# Shaping a minibinder for Activator of Hsp90 ATPase-like protein

Our target is Activator of Hsp90 ATPase-like protein.

Target sequence: MSESYTTSFSVHQNPEDVFHAINDVRGWWDGEIEGTADSLGAEFTYRHGALHYSKQKVTEFVPGKKVVWLVTEADITFVTDRTEWKDTRVVFDIAEKDGKTEVTFTHEGLVPQFECYDGCSDAWGYYVKDSLPKFIAKSRSEVGS

Starting binder: NREIELIDFLIESFKRGDNDLPIIFMLLNSLIKSLPEYSKELKEILELVKEGPEKNREEIIKRLEEVKRKIQQ

Co-folded model of the target and the binder:
């Protein structure tokens, strides 16, 4: 089986603050979001212009440790199989390592055989390795750390 | 033509300075796959965008227009 897209980063904020920031999806995943991602079974839709629609359901929700979204609907208008994200899983693993918090992001099922793989991987790289760490730093400050 | 429509969208986005990078990444990577004959040129454009879309704006537009012109020949 080809490897699913994965990337990681480390921050100084504690696992609980990181967990909260991840679940505040509007803060780092630019787009129009309806619904919530802050509890088990929560559902939200994501739209980015007319080019990307997806719906996620939170299927694992372990405070400070793990969040999983099942992609239940998808319409990616610039690829041949517009639903190829459907039934894939977005996984955030949070762990303390060497005095920092390490986040490992894996989009299970997003494999090189997908038409969108390179583009989606570049986009996830921006959101997960640039936008999200910046949001984590800002969110901890705003919560009155 | 789908590829021409996507290239036109990208050109107009860079002309406006409306640089929604994740969308641009997805569209350029889609074009690289669907236009293998021009994949080298498109990958170079993608690297210019990653380096700095505002700094490289005029060069990006110029190269996208060249790819478009070649496709229409």
């Amino acid at each position: 089986m080809s490897e699913s897209y994965t990337t990681s980063f480390s921050v100084h904020q504690n696992p609980e603050d990181v967990f909260h920031a991840i679940n505040d999806v509007r803060g780092w995943w630019d787009g129009e979001i309806e619904g919530t991602a802050d509890s088990l079974g929560a559902e939200f839709t994501y739209r980015h212009g007319a080019l990307h629609y997806s719906k996620q359901k939170v299927t694992e929700f372990v405070p400070g440790k793990k969040v999983v979204w099942l992609v239940t609907e998808a319409d990616i208008t610039f690829v041949t199989d517009r639903t190829e994200w459907k039934d894939t899983r977005v996984v955030f693993d949070i762990a303390e390592k060497d005095g920092k918090t390490e986040v490992t992001f894996t989009h299970e099922g997003l494999v090189p055989q997908f038409e969108c793989y390179d583009g989606c991987s570049d986009a996830w790289g921006y959101y997960v390795k640039d936008s999200l760490p910046k949001f984590i730093a800002k969110s901890r400050s705003e919560v009155g750390s | 033509n789908r590829e021409i429509e996507l290239i036109d969208f990208l050109i107009e986005s860079f002309k406006r300075g409306d640089n929604d990078l994740p969308i641009i990444f997805m569209l350029l990577n889609s074009l690289i796959k669907s236009l293998p004959e021009y994949s080298k040129e498109l990958k170079e454009i993608l690297e210019l965008v990653k380096e700095g879309p505002e700094k490289n704006r005029e060069e990006i537009i110029k190269r996208l227009e060249e790819v478009k012109r070649k496709i229409q020949q």

Every structure and outcome here comes from computation, and none from experiment.

## 1. P22G

Binder P22, in helix 2, rests against target A123, Y126 and Y127. Is it true that P22G would leave binding unaffected?

No, predicted binding rises sharply, and this mutant becomes the baseline. Glycine only grazes those residues, but binder D20 gains a hydrogen bond to target Y127, while binder R2 bonds to the target's T77 backbone and meets its F78. Removing the rigid proline ring may let the binder settle more closely.

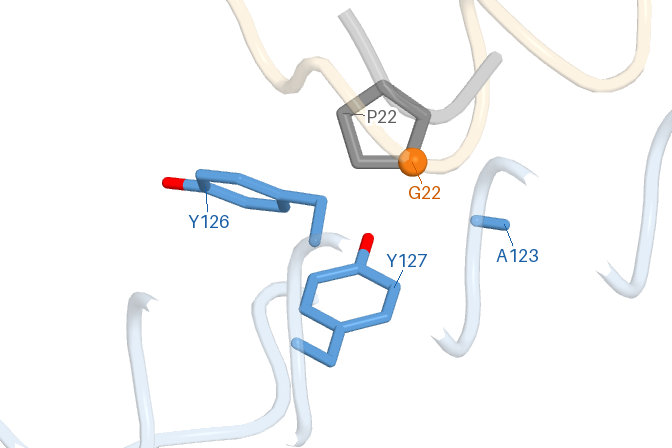
P22G beside target A123, Y126 and Y127, with the old side chain gray, the new orange and target residues blue. Throughout, dashed lines are the polar contacts of just the one model drawn; a bond that most other predictions lack is treated as absent in the text.

## 2. D20A

Binder D20, in a loop, hydrogen-bonds to target H48 and Y127 but lies near the target's negative D30. What happens to binding in the D20A mutant?

It likely stays put, and we keep D20. Alanine merely brushes target D30 and H48. Perhaps relief from charge repulsion offsets the lost hydrogen bonds.

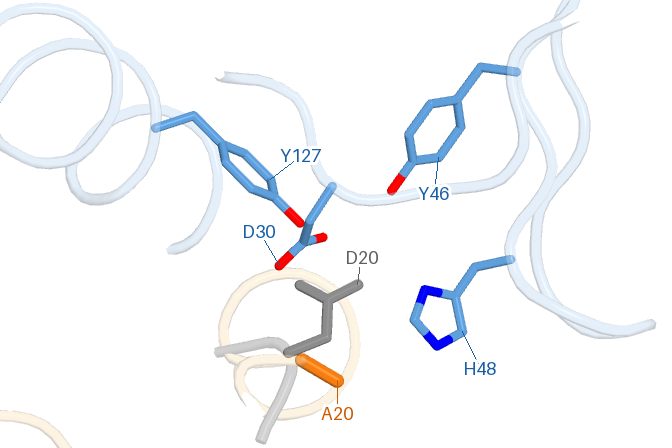
D20A with target D30, H48 and Y127.

## 3. K33R

Binder K33, in helix 2, just reaches target E115 and D118. How does K33R alter recognition of the target?

Predicted recognition worsens, so K33 stays. Arginine forms a salt bridge with target E115 and hydrogen bonds to the target backbone at F78 and E115. However, binder I23 loses target F78, and binder M26 loses target I76. The new polar bonds may not repay that hydrophobic packing.

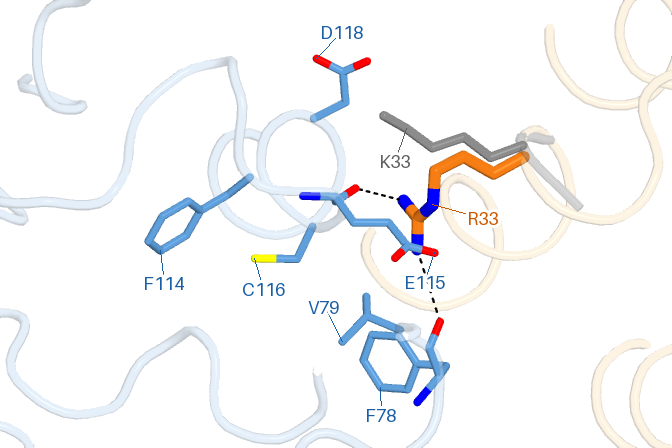
K33R with target F78, E115 and D118.

## 4. L21S

Binder L21, in helix 2, leans on target Y126. Would L21S leave binding unaffected?

No, predicted binding drops steeply, and we keep L21. Serine hydrogen-bonds to target D30 and H48, and the nearby binder backbone gains bonds to target Y126 and Y127. Yet binder D20 loses its bonds to target H48 and Y127. This rearranged network seems a poor substitute for leucine against an aromatic ring.

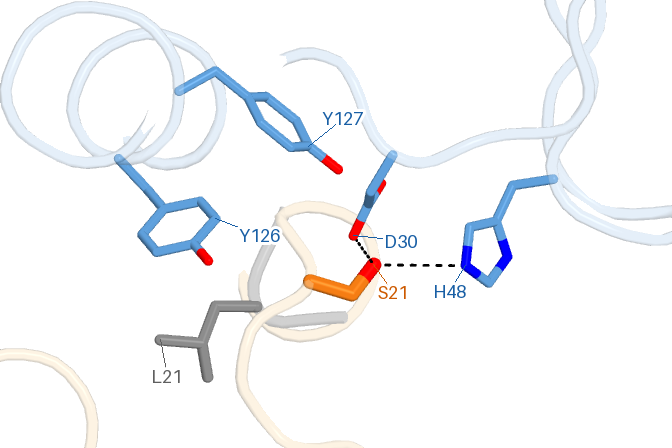
L21S with target D30, H48, Y126 and Y127.

## 5. M26N

Binder M26 extends from helix 2 to nestle among target H52, I76, F78 and A123. What happens to binding with M26N?

It likely falls a long way, and the baseline stands. Asparagine meets target F78, G119 and C120, bonding to the C120 backbone, but gives up methionine's other partners. A short polar amide probably suits this largely hydrophobic pocket badly.

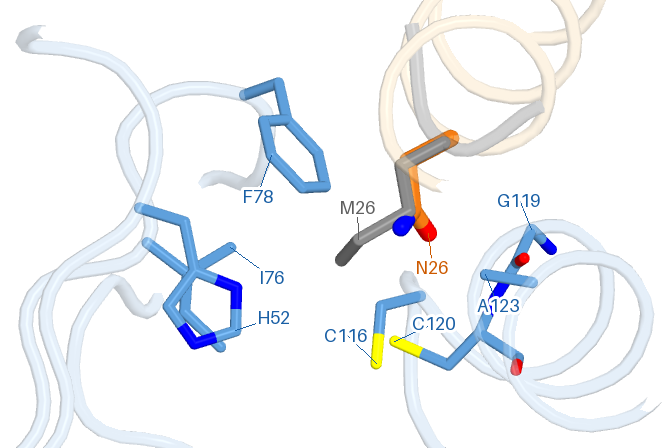
M26N with target H52, I76, F78 and C120.

## 6. F25K

Binder F25, in helix 2, lies across D122, A123 and Y126 on a target helix. How does F25K alter recognition?

Modelled recognition becomes far worse, so F25 stays. Lysine retains only target D122, and binder I23 and M26 lose some packing too. A positive charge beside aspartate apparently cannot replace a broad aromatic face.

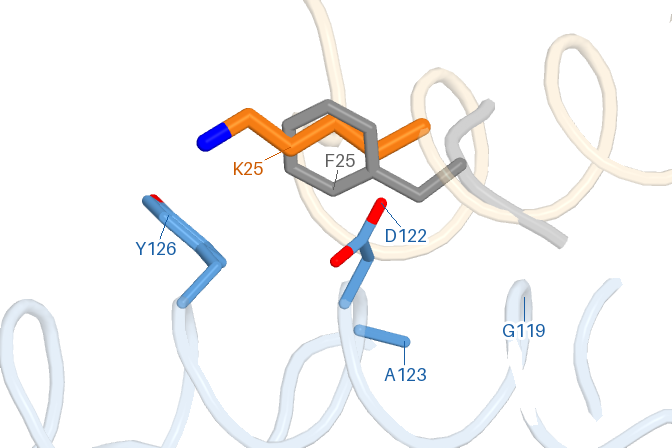
F25K with target D122, A123 and Y126.

## 7. M26L

Return to binder M26 and its target partners H52, I76, F78 and A123. Is it true that M26L would make no difference?

No, predicted binding drops, and we keep methionine. Leucine holds target F78 and A123 but trades H52 and I76 for G119 and C120. Binder R2 and F9 also lose contacts. Hydrophobicity alone seems insufficient here: the branched leucine lacks methionine's reach.

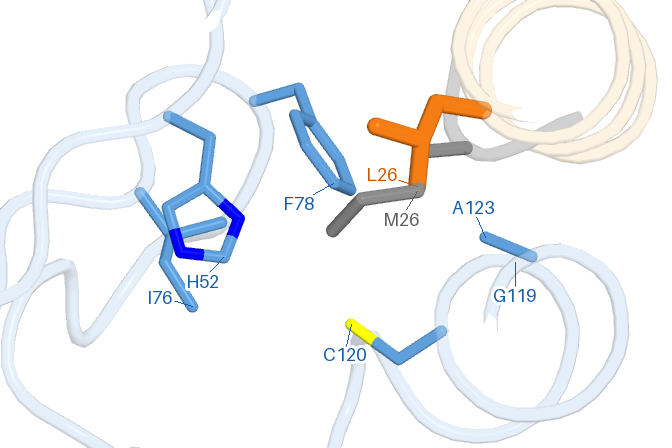
M26L with target H52, I76, F78 and A123.

## 8. F25I

The ring of binder F25 covers target D122, A123 and Y126. What happens to binding in the F25I mutant?

It likely goes down sharply, leaving the baseline as it is. Isoleucine keeps target D122 and Y126 but misses A123, while binder R2 and I23 come off target F78. A side chain branched near the backbone probably cannot lie along this helix as a flat ring does.

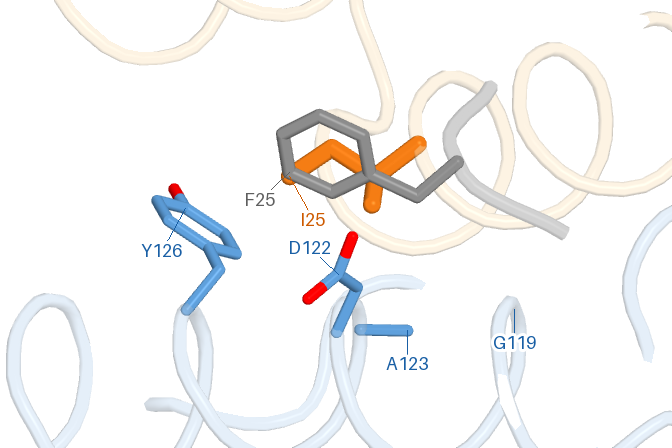
F25I beside target D122, A123 and Y126.

## 9. G22Y

Binder G22 makes only faint contact with target A123, Y126 and Y127. How does G22Y alter recognition?

Predicted recognition worsens greatly, so glycine stays. Tyrosine presses against target H48, L51, H52, A123 and Y127, and hydrogen-bonds to H52. But the binder R2 and D20 contacts that arrived with glycine disappear. The bulky, stiff ring may make room for itself by shifting the binder.

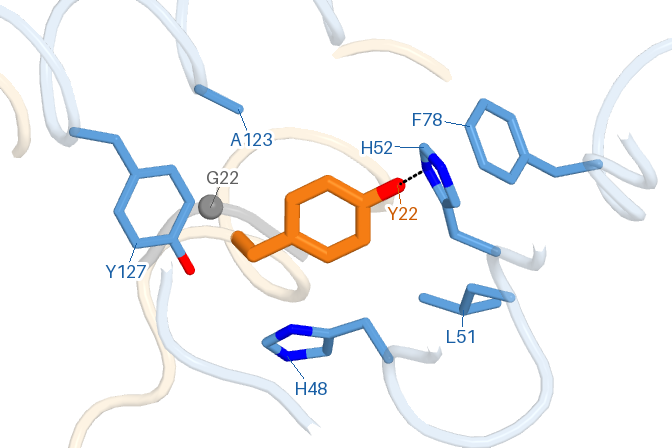
G22Y with target H48, L51, H52, A123 and Y127.

## 10. L6M

Binder L6, in helix 1, skims target L51 and F78. Would binding be unaffected by L6M?

No, it is predicted to drop, and we keep L6. Methionine retains just a light touch on target F78. So small a difference in contacts does not explain the loss.

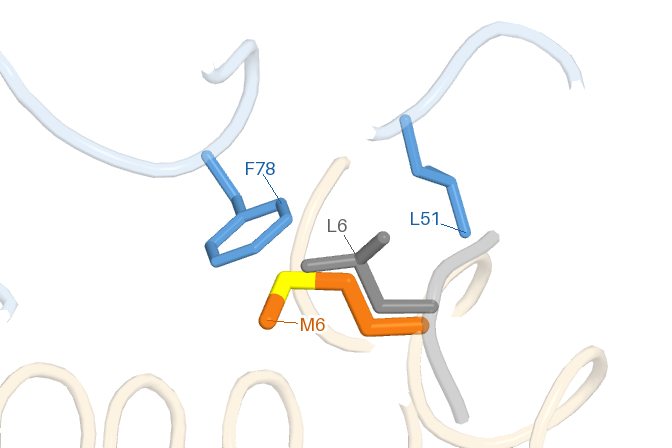
L6M with target L51 and F78.

## 11. L21M

Binder L21 sits against the ring of target Y126. What happens to binding with L21M?

It likely drops heavily, so leucine stays. Methionine still meets target Y126, but binder I23 loses target L51 and F78, and binder R2 loses its bond to target T77. Leucine's shape may help position the rest of the interface.

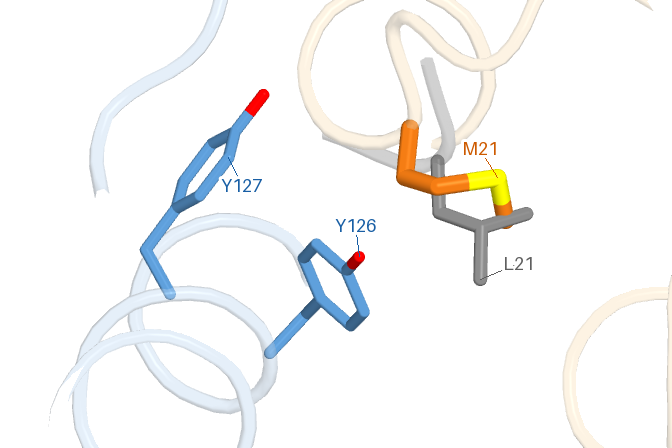
L21M with target Y126 and Y127.

## 12. M26S

Binder M26 spans the space between target H52, I76, F78 and A123. How does M26S alter recognition?

Computed recognition is far worse, and the baseline holds. Serine reaches only target F78, presumably leaving much of the pocket empty. As with asparagine and leucine, the result suggests a need for a long nonpolar side chain.

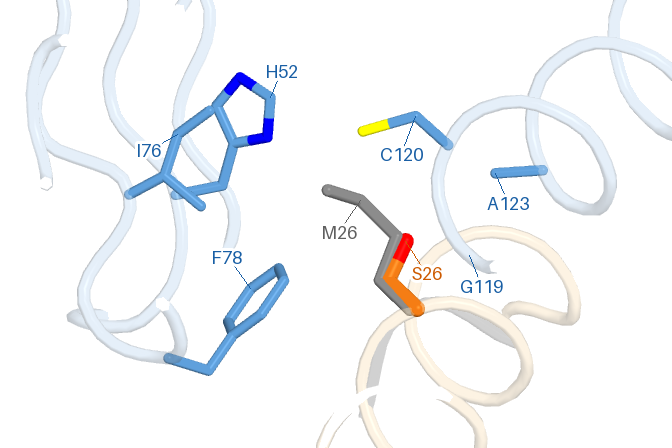
M26S with target H52, I76, F78 and A123.

## 13. F25H

Consider again binder F25, set against target D122, A123 and Y126. Is it true that F25H would leave binding unaffected?

No, predicted binding falls steeply, and we keep F25. This mutant cannot be placed reliably on the target, so we have no contacts to interpret. Histidine's ring may be too small and polar, though that is conjecture.

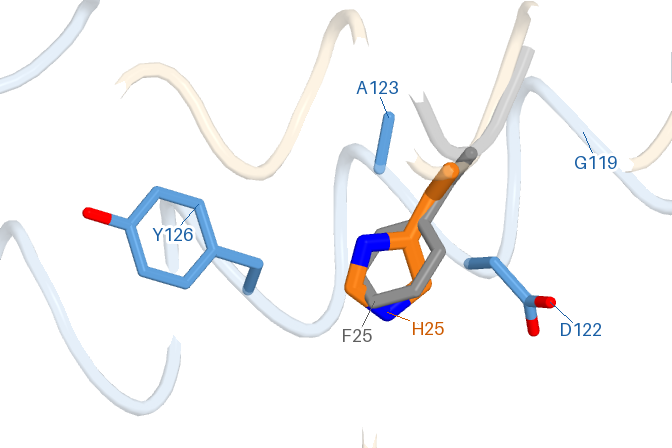
F25H with target D122, A123 and Y126.

## 14. L27H

Binder L27, in helix 2, tucks against target L51 and F78. What happens to binding in the L27H mutant?

It likely weakens greatly, so L27 stays. Histidine keeps target L51 but loses F78, and binder R2 and F9 lose their contacts in the same region. These greasy target side chains probably make poor partners for a polar ring.

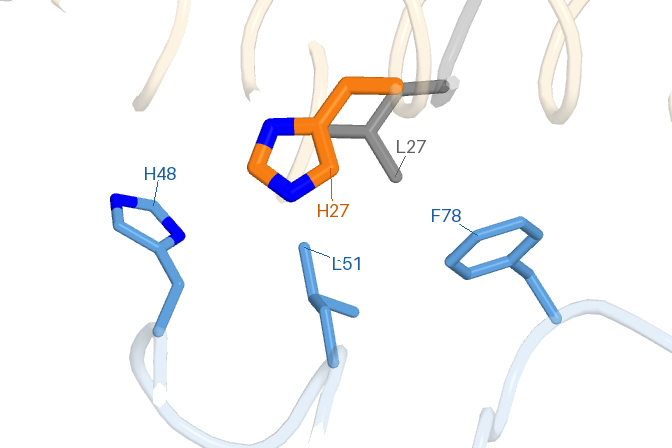
L27H with target H48, L51 and F78.

## 15. N29T

Binder N29, in helix 2, touches target D118 and G119 and hydrogen-bonds to target D122. How does N29T alter recognition?

Predicted recognition is much worse, and we keep N29. Threonine preserves the packing but loses the hydrogen bond. Binder F25 also loses target A123, and binder M26 exchanges target I76 for C120. Asparagine's bond may hold the helix where its neighbours fit well.

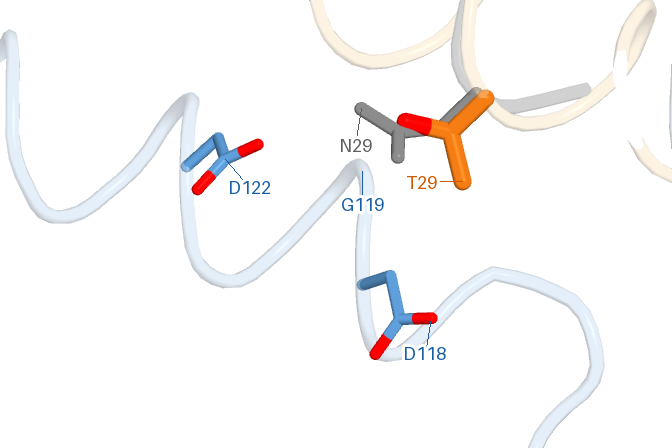
N29T with target D118, G119 and D122.

## 16. G22M

With no side chain, binder G22 scarcely meets target A123, Y126 and Y127. Would G22M leave binding unaffected?

Yes, predicted binding is essentially unaffected, and the baseline keeps glycine. Methionine reaches target W29, Y46, A123, W124 and Y127, and its backbone bonds to Y127. Meanwhile binder R2 loses its bond to target T77, and binder F25 loses target Y126. Gains and losses may cancel. A flexible chain seems easier to accommodate here than the rings of proline or tyrosine.

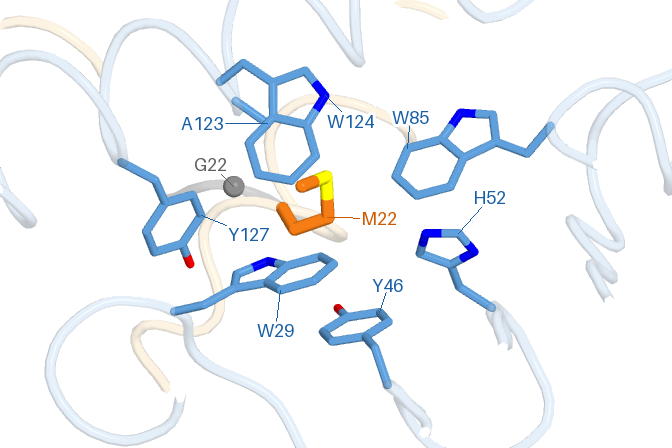
G22M with target W29, Y46, A123, W124 and Y127.

## 17. S30A

Binder S30, in helix 2, hydrogen-bonds to the backbone of target F78. What happens to binding with S30A?

It likely goes up, and P22G/S30A becomes the baseline. Alanine gives up the bond and rests against target F78, although binder R2 loses its own contact with that residue. A methyl group may suit this aromatic neighbour better than a hydroxyl that must shed water, and alanine also favors helices.

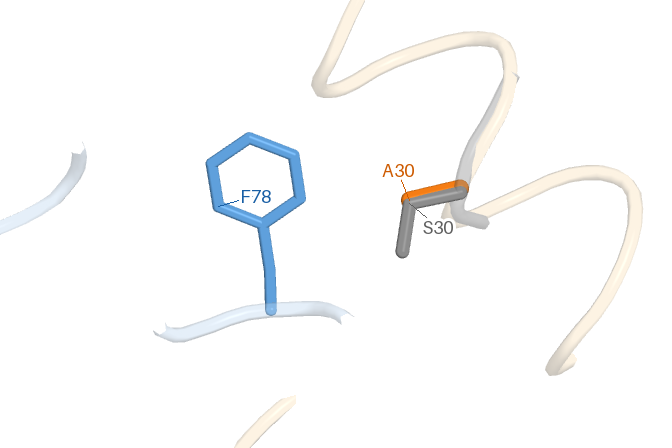
S30A with target F78.

## 18. L21H

In this baseline, binder L21 still leans on target Y126. How does L21H alter recognition?

Modelled recognition worsens, so L21 stays. Histidine keeps the contact, and binder G22 gains a backbone hydrogen bond to target Y127. The contacts do not account for the decline, though it fits a preference for leucine's shape and nonpolar surface.

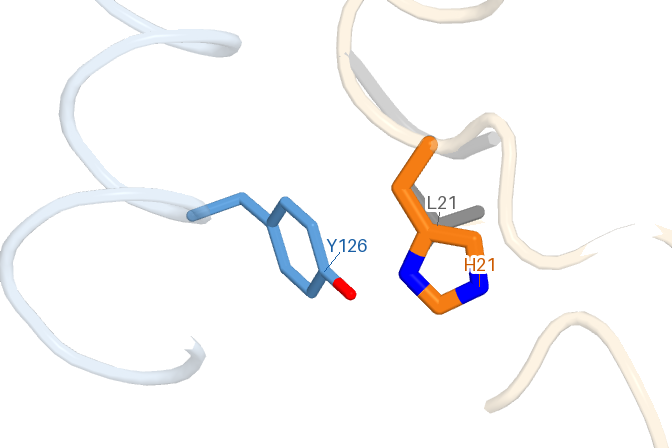
L21H with target Y126.

## 19. S13A

Binder S13, in helix 1, has no lasting contact with the target. Is it true that S13A would leave binding unaffected?

Yes, predicted binding is about the same, and we keep serine. Alanine finds no steady partner either, probably because the position lies outside the interface.

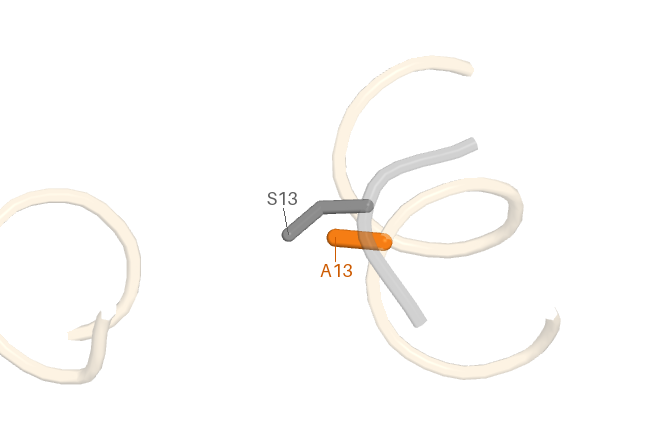
S13A, with no target residue near enough to draw.

## What this target wants from a binder

The best design overall carries P22G/S30A. Its interface is modelled with confidence, and it is predicted to bind far better than the starting binder.

Final binder: NREIELIDFLIESFKRGDNDLGIIFMLLNALIKSLPEYSKELKEILELVKEGPEKNREEIIKRLEEVKRKIQQ

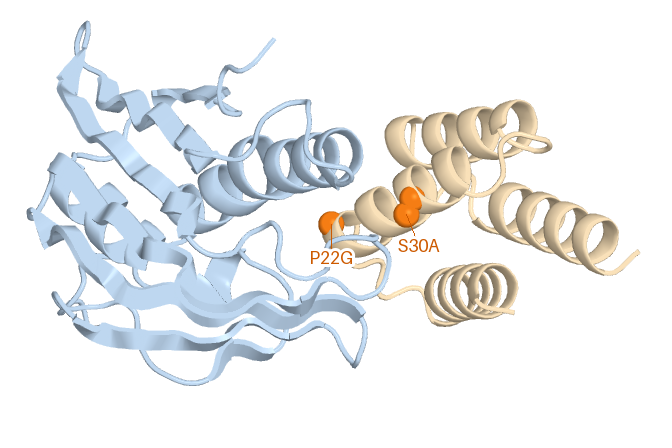
The final complex, with the target pale blue, the binder pale orange and side chains that differ from the start as orange spheres.

The predictions favor a largely hydrophobic face on binder helix 2. They prefer leucine at 21 against target Y126, phenylalanine at 25 across target D122, A123 and Y126, and methionine at 26 reaching target H52, I76, F78 and A123. Binder I23 and L27 cover target L51 and F78, with alanine at 30 also meeting F78. At binder position 22, glycine and methionine fare about equally.

Polar contacts surround this face. Target D122 takes a hydrogen bond from binder N29, where asparagine is strongly preferred over threonine, and a salt bridge from binder K50. Binder D20 bonds to target H48 and Y127, though alanine does about as well. From helix 1, binder R2 bonds to target T77 and binder F9 touches target L51. The roles of binder R2, F9, I23 and K50 rest on modelled contacts alone, since no mutant changes them.

The predictions argue against proline or tyrosine at binder position 22, shorter side chains at 26, and polar replacements at 21, 25, 26 or 27. Even conservative changes such as L6M, L21M and K33R carry a predicted cost, and new contacts at one position often fail to help when others are lost elsewhere in the interface.